Recognition of a Proteus type II secretion system F family protein by a minibinder

The site on this target, a type II secretion system F family protein from Proteus, posed a problem of mixed chemistry. Aliphatic and aromatic side chains on strands and an adjoining helix lay among amides, carboxylates and exposed backbone. A partner had to cover the nonpolar groups while compensating the polar ones for any water it displaced.

Target sequence, possibly a single domain of the protein: MKLQLIYRYDALTYQGELCTGKILASSNNEAFINLTQQQKIPIKIRLYKIVLFQDADKQYRIQLFEQLALLLHSGLALLPALTLLKNECRYSHWQCVLEDIIFNLMQGGSLSKQLNRYPLYFPTSLNRFVLIGGRKWKIR

Starting minibinder, 82 residues: SRFRNAIDKVDEAIEIVEGRRRLTKKNIKRLQNAIVKATKNRKVYKILGKIVYEAKKEKPSREKLLKLLRELRKELMKVMSQ

No binder described here was made or assayed, and all structures and binding effects are predictions.

In the starting model, helix 3 of the binder rested Leu48 and Val52 on target Leu12, and Tyr45 on target Phe32, Ile41 and Pro42. Its Arg42 lay against target Phe32 and hydrogen-bonded to Asn28, while its Lys56 bonded to the backbone of target Gly16. From helix 2, Val36 contacted target Tyr14 and Ile41, Lys29 bonded to target Gln15, and Gln32 bonded to the backbone of target Thr13. Each step altered the running best, initially this design, and was judged against it.

Step 1. Q32W/G49E was computed to be unfavorable, and the binder adopted a different pose. Binder Gln32 had lain against target Leu12 and Ile41 while bonding to the Thr13 backbone. The larger tryptophan instead met target Tyr14, Thr36, Gln39, Lys40 and Ile41, bonding to the Thr36 backbone. Binder Gly49 had only grazed target Leu12 and Ile43, whereas glutamate contacted Phe32 and Ile41 and bonded to Thr36. The new contacts apparently did not repay the loss of the original arrangement.

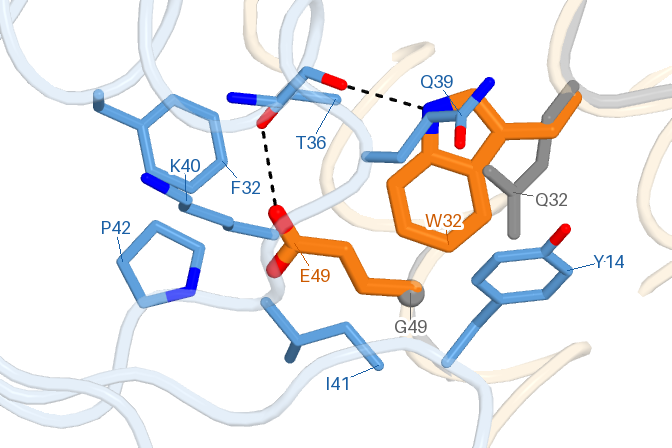
Q32W/G49E near target Tyr14, Phe32, Thr36 and Ile41, with the old binder superposed on the new pose; old side chains are gray, new ones orange and target residues blue. These views use one predicted model apiece and draw its polar contacts as dashes; the discussion ignores those that don't recur across predictions.

Step 2. R42K/V52I was predicted to weaken binding greatly, leaving no reliable pose. Lysine kept the charge of binder Arg42 but lacked the flat guanidinium, a group suited to meeting both target Phe32 and Asn28. Isoleucine added bulk where binder Val52 already touched target Leu12. Either seemingly conservative change could have spoiled the fit.

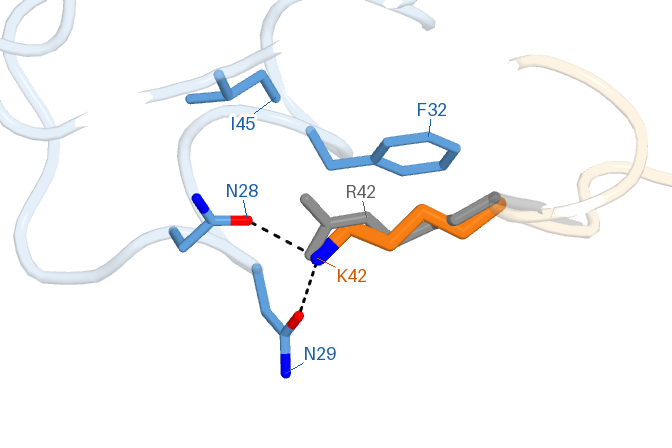
R42K beside target Asn28, Asn29, Phe32 and Ile45.

Step 3. The calculation strongly disfavored R42H/Y45K and could not place the binder with confidence. Histidine may have been too short to reach target Asn28 as binder Arg42 had. Lysine replaced the ring of binder Tyr45 with a flexible, charged chain, probably a poor cover for target Phe32, Ile41 and Pro42.

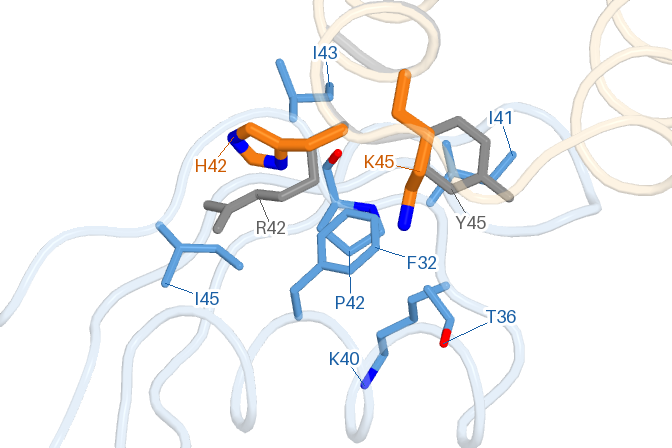
R42H/Y45K superposed on the earlier pose, near target Phe32, Ile41 and Pro42.

Step 4. R42A/V52Q was expected to reduce affinity sharply, and no dependable complex emerged. Alanine removed the atoms through which binder Arg42 had engaged target Asn28 and Phe32. Glutamine put an amide where binder Val52 had met target Leu12, which has no polar side-chain group to replace the amide's water.

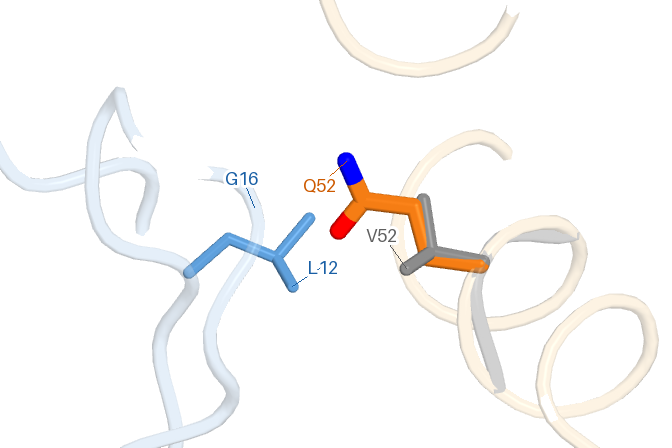
V52Q superposed on the earlier pose, beside target Leu12 and Gly16.

Step 5. N41Q/L48A was computed to be highly unfavorable, with the pose left uncertain. Binder Asn41, in a loop, had made no lasting target contact, while binder Leu48 had rested on target Leu12. Trimming the leucine plausibly sacrificed hydrophobic burial, although an effect of glutamine on the loop could not be excluded.

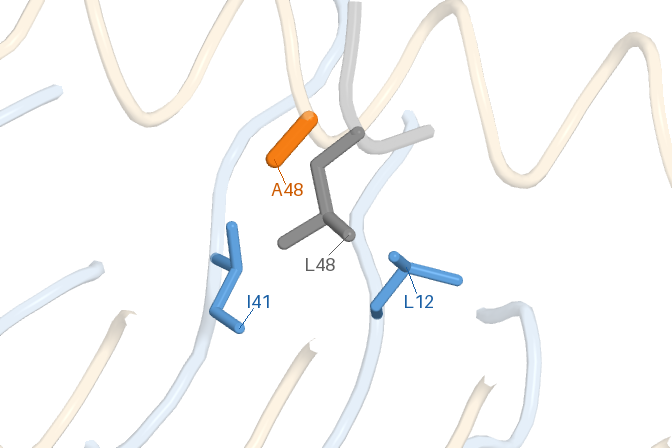
L48A beside target Leu12 and Ile41.

Step 6. Y45H/K56T was predicted to weaken binding severely and gave no trustworthy pose. Histidine offered a smaller, more polar ring than binder Tyr45 had presented to target Phe32, Ile41 and Pro42. Threonine was probably too short to preserve the bond from binder Lys56 to the target Gly16 backbone.

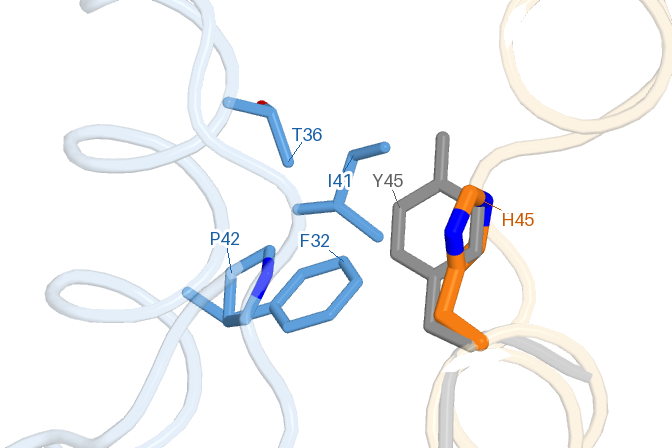
Y45H superposed on the earlier pose, near target Phe32, Thr36, Ile41 and Pro42.

Step 7. N41L/G49L was heavily disfavored by the calculation, which found no convincing placement. Binder Gly49 had skimmed target Leu12 and Ile43, so leucine matched its surroundings in polarity but may have lacked room. The other leucine replaced binder Asn41, which had no steady partner on the target.

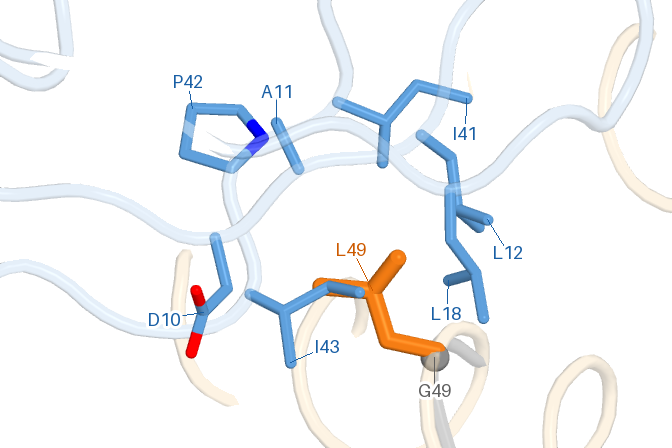
G49L superposed on the earlier pose, among target Leu12, Leu18, Ile41 and Ile43.

Step 8. For R42N/Y45L, affinity was expected to fall steeply, and the pose was unresolved. Asparagine could still donate hydrogen bonds but had far less reach toward target Asn28 than binder Arg42. Leucine was hydrophobic, yet lacked the broad face that binder Tyr45 had laid across target Phe32, Ile41 and Pro42.

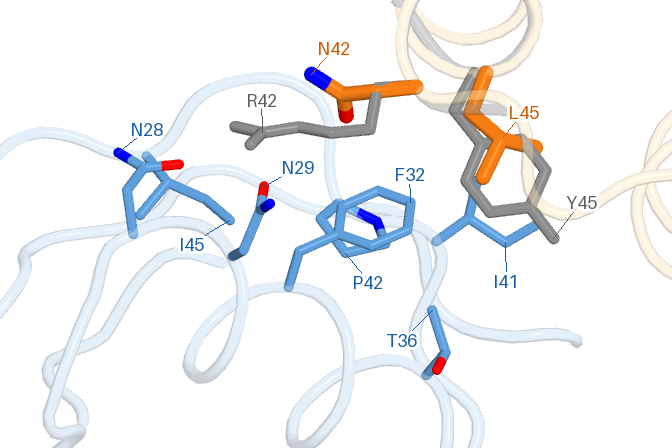
R42N/Y45L superposed on the earlier pose, near target Asn28, Phe32, Ile41 and Pro42.

Step 9. N41D/G49V was computed to be very unfavorable and yielded no reliable pose. Valine placed a branch close to the helix backbone, where binder Gly49 had approached target Leu12 and Ile43. Crowding would fit the results with glutamate and leucine too, but each had a companion change, here a new charge at binder loop position 41.

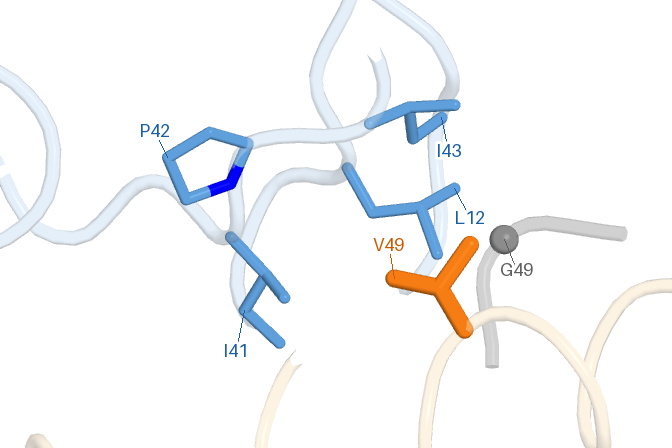
G49V beside target Leu12, Ile41, Pro42 and Ile43.

Step 10. V36P/R42N was predicted to weaken binding substantially, and the binder could not be positioned confidently. Proline, lacking a backbone NH, may have distorted helix 2 where binder Val36 had contacted target Tyr14 and Ile41. Asparagine again shortened the binder side chain that had served target Asn28 and Phe32.

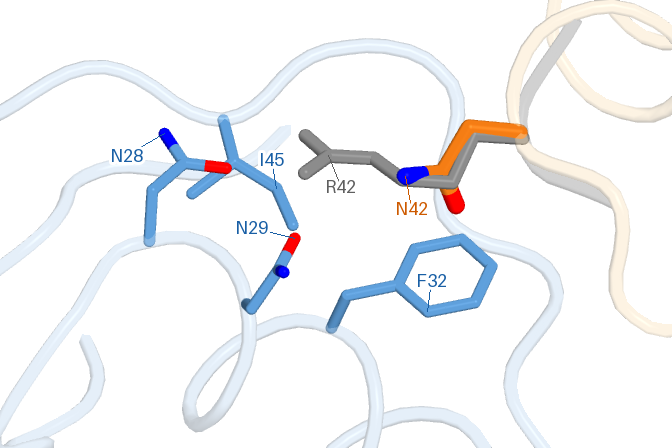
R42N superposed on the earlier pose, beside target Asn28, Asn29, Phe32 and Ile45.

Step 11. V36P/Y45K was expected to reduce affinity greatly, again without a credible pose. Binder Val36 and Tyr45 had both covered target Ile41, from separate helices. A helix breaker at one position and a charge at the other probably undermined this shared nonpolar contact. The starting design remained the running best.

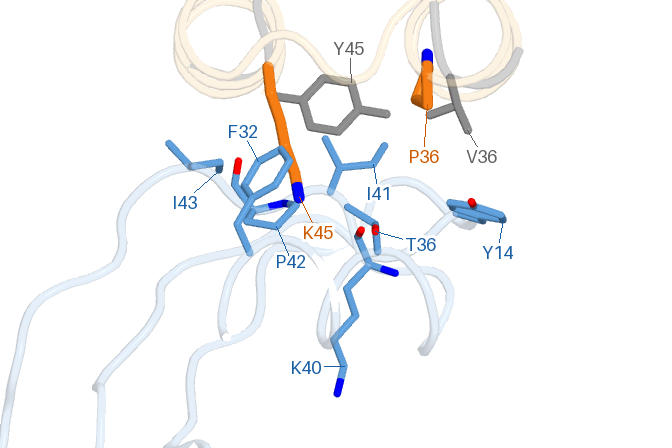
V36P/Y45K superposed on the earlier pose, near target Tyr14, Phe32, Ile41 and Pro42.

Step 12. A34G/K46R was favored by the calculation and became the running best. Binder position 34, in helix 2, made no persistent target contact as either alanine or glycine. At binder position 46, in helix 3, arginine kept the positive charge and brushed target Ile43 as lysine had. The contacts did not explain the gain.

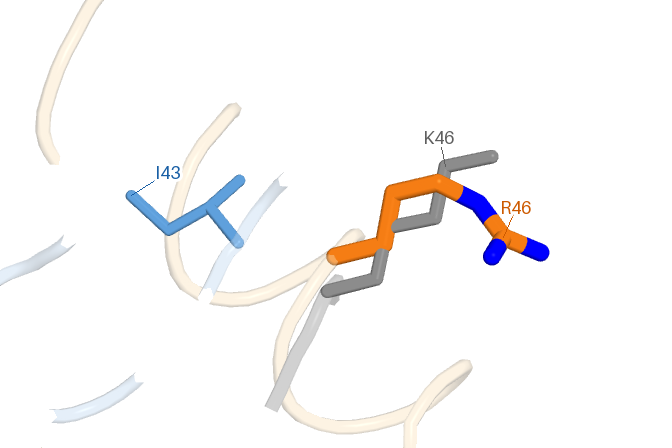
K46R beside target Ile43.

Step 13. K40S/R46V was predicted to weaken binding and was not retained. Binder Lys40, in a loop, had lightly touched target Phe32 and Thr36, while serine grazed only Phe32. Valine kept the marginal contact of binder Arg46 with target Ile43. Lost positive charge or valine's lower helix propensity may have mattered more than these small contact differences.

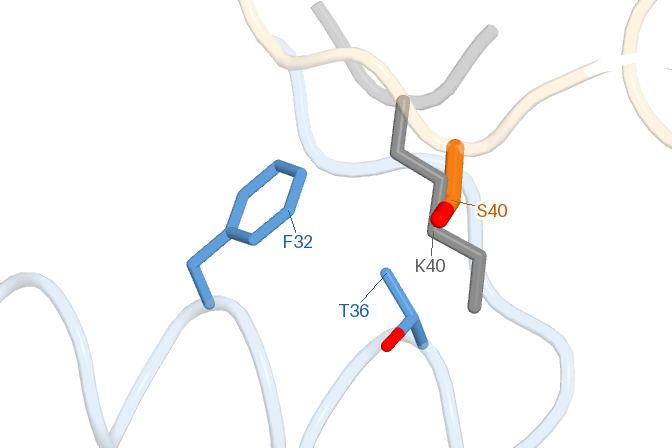
K40S beside target Phe32 and Thr36.

Step 14. K25R/R46V was computed to be unfavorable and was set aside. In helix 2, binder Lys25 had skimmed target Glu17, and arginine skimmed both Gln15 and Glu17. Binder Val46 again only brushed target Ile43. Suspicion fell on the valine, shared with the preceding step, though it was never examined alone.

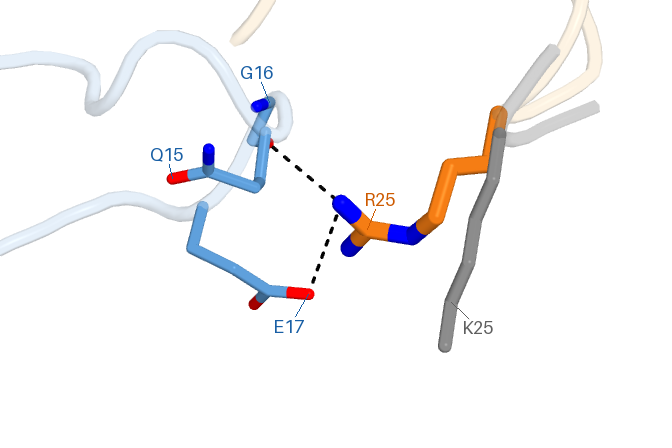
K25R beside target Gln15, Gly16 and Glu17.

Step 15. Y53K/K74A was expected to enhance affinity, and both changes were carried forward. Binder Tyr53, in helix 3, had scarcely reached target Leu18, whereas lysine settled against it. Lysine's methylene chain can cover a nonpolar group while its charged tip stays exposed, which may have suited this spot. Binder position 74, in helix 4, had no steady target contact before or after, though an indirect contribution remained possible.

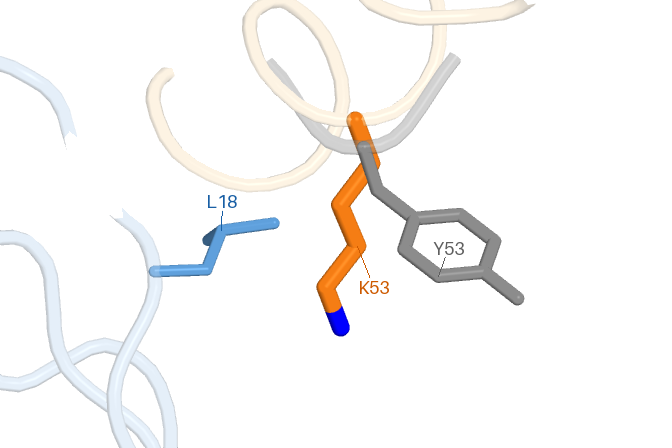
Y53K beside target Leu18.

Step 16. K25R/K29V was predicted to strengthen binding and became the running best. By this stage binder Lys25 formed a salt bridge with target Glu17, and binder Lys29 merely grazed target Tyr14. Arginine gave up the bridge, touching Gln15 and Glu17 only lightly, while valine lay against target Gln15. Elsewhere, binder Lys56 gained a salt bridge to target Glu17, and binder Val52 gained contact with target Leu18. The benefit may have come from this wider adjustment, and could not be assigned to either change alone.

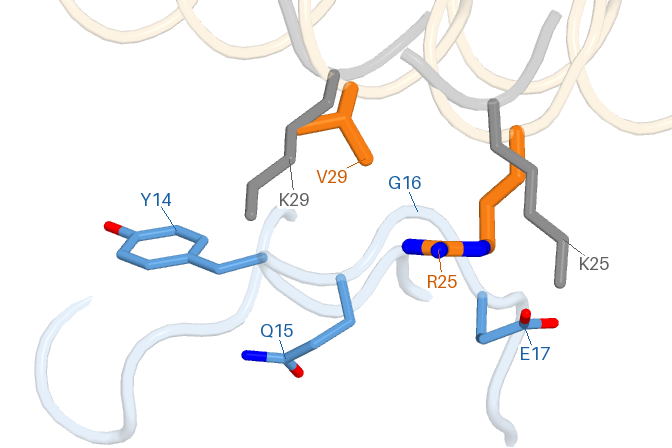
K25R/K29V beside target Tyr14, Gln15, Gly16 and Glu17.

The best design overall carried K25R/K29V/A34G/K46R/Y53K/K74A. It was strongly favored over the start by the calculation, and its interface was modelled with confidence.

Final sequence: SRFRNAIDKVDEAIEIVEGRRRLTRKNIVRLQNGIVKATKNRKVYRILGKIVKEAKKEKPSREKLLKLLRELRAELMKVMSQ

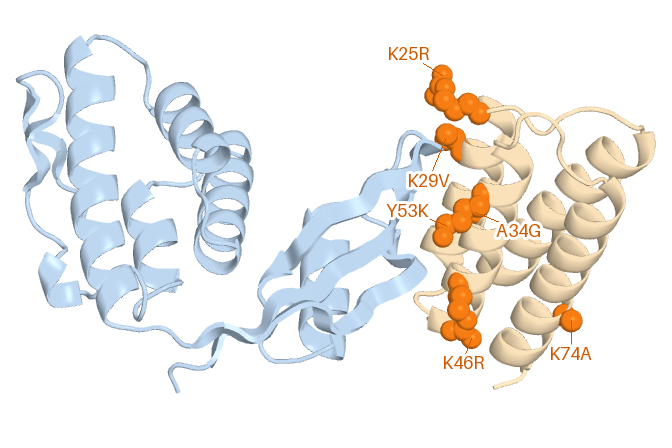
The whole final complex, with the target pale blue, the binder pale orange and side chains that differ from the start shown as orange spheres.

For this target, the predictions favored a nonpolar center with long polar side chains around it. At the center, the binder offered a broad aromatic ring, Tyr45, to target Phe32, Ile41 and Pro42. Its aliphatic Leu48 and Val52 covered target Leu12, with Val52 also reaching Leu18, and its Val36 covered target Ile41. Around these, binder Arg42 engaged target Asn28 and Phe32, Gln32 bonded to the target Thr13 backbone, and compact Val29 lay on target Gln15. The target's acidic residues were met by lysines: binder Lys53 rested on Leu18 and paired with Asp10 in the final model, while binder Lys56 paired with Glu17 and bonded to the Gly16 backbone.

The predictions disfavored variants that replaced binder Arg42, Tyr45 or Val52, shortened Leu48 or Lys56, enlarged Gln32 or Gly49, altered Asn41, or introduced Pro36 or Val46. Because all changes came in pairs, these cautions applied more firmly to the combinations than to any single residue. The computed gains came from changes at the rim of the interface or beyond it, with the central side chains preserved.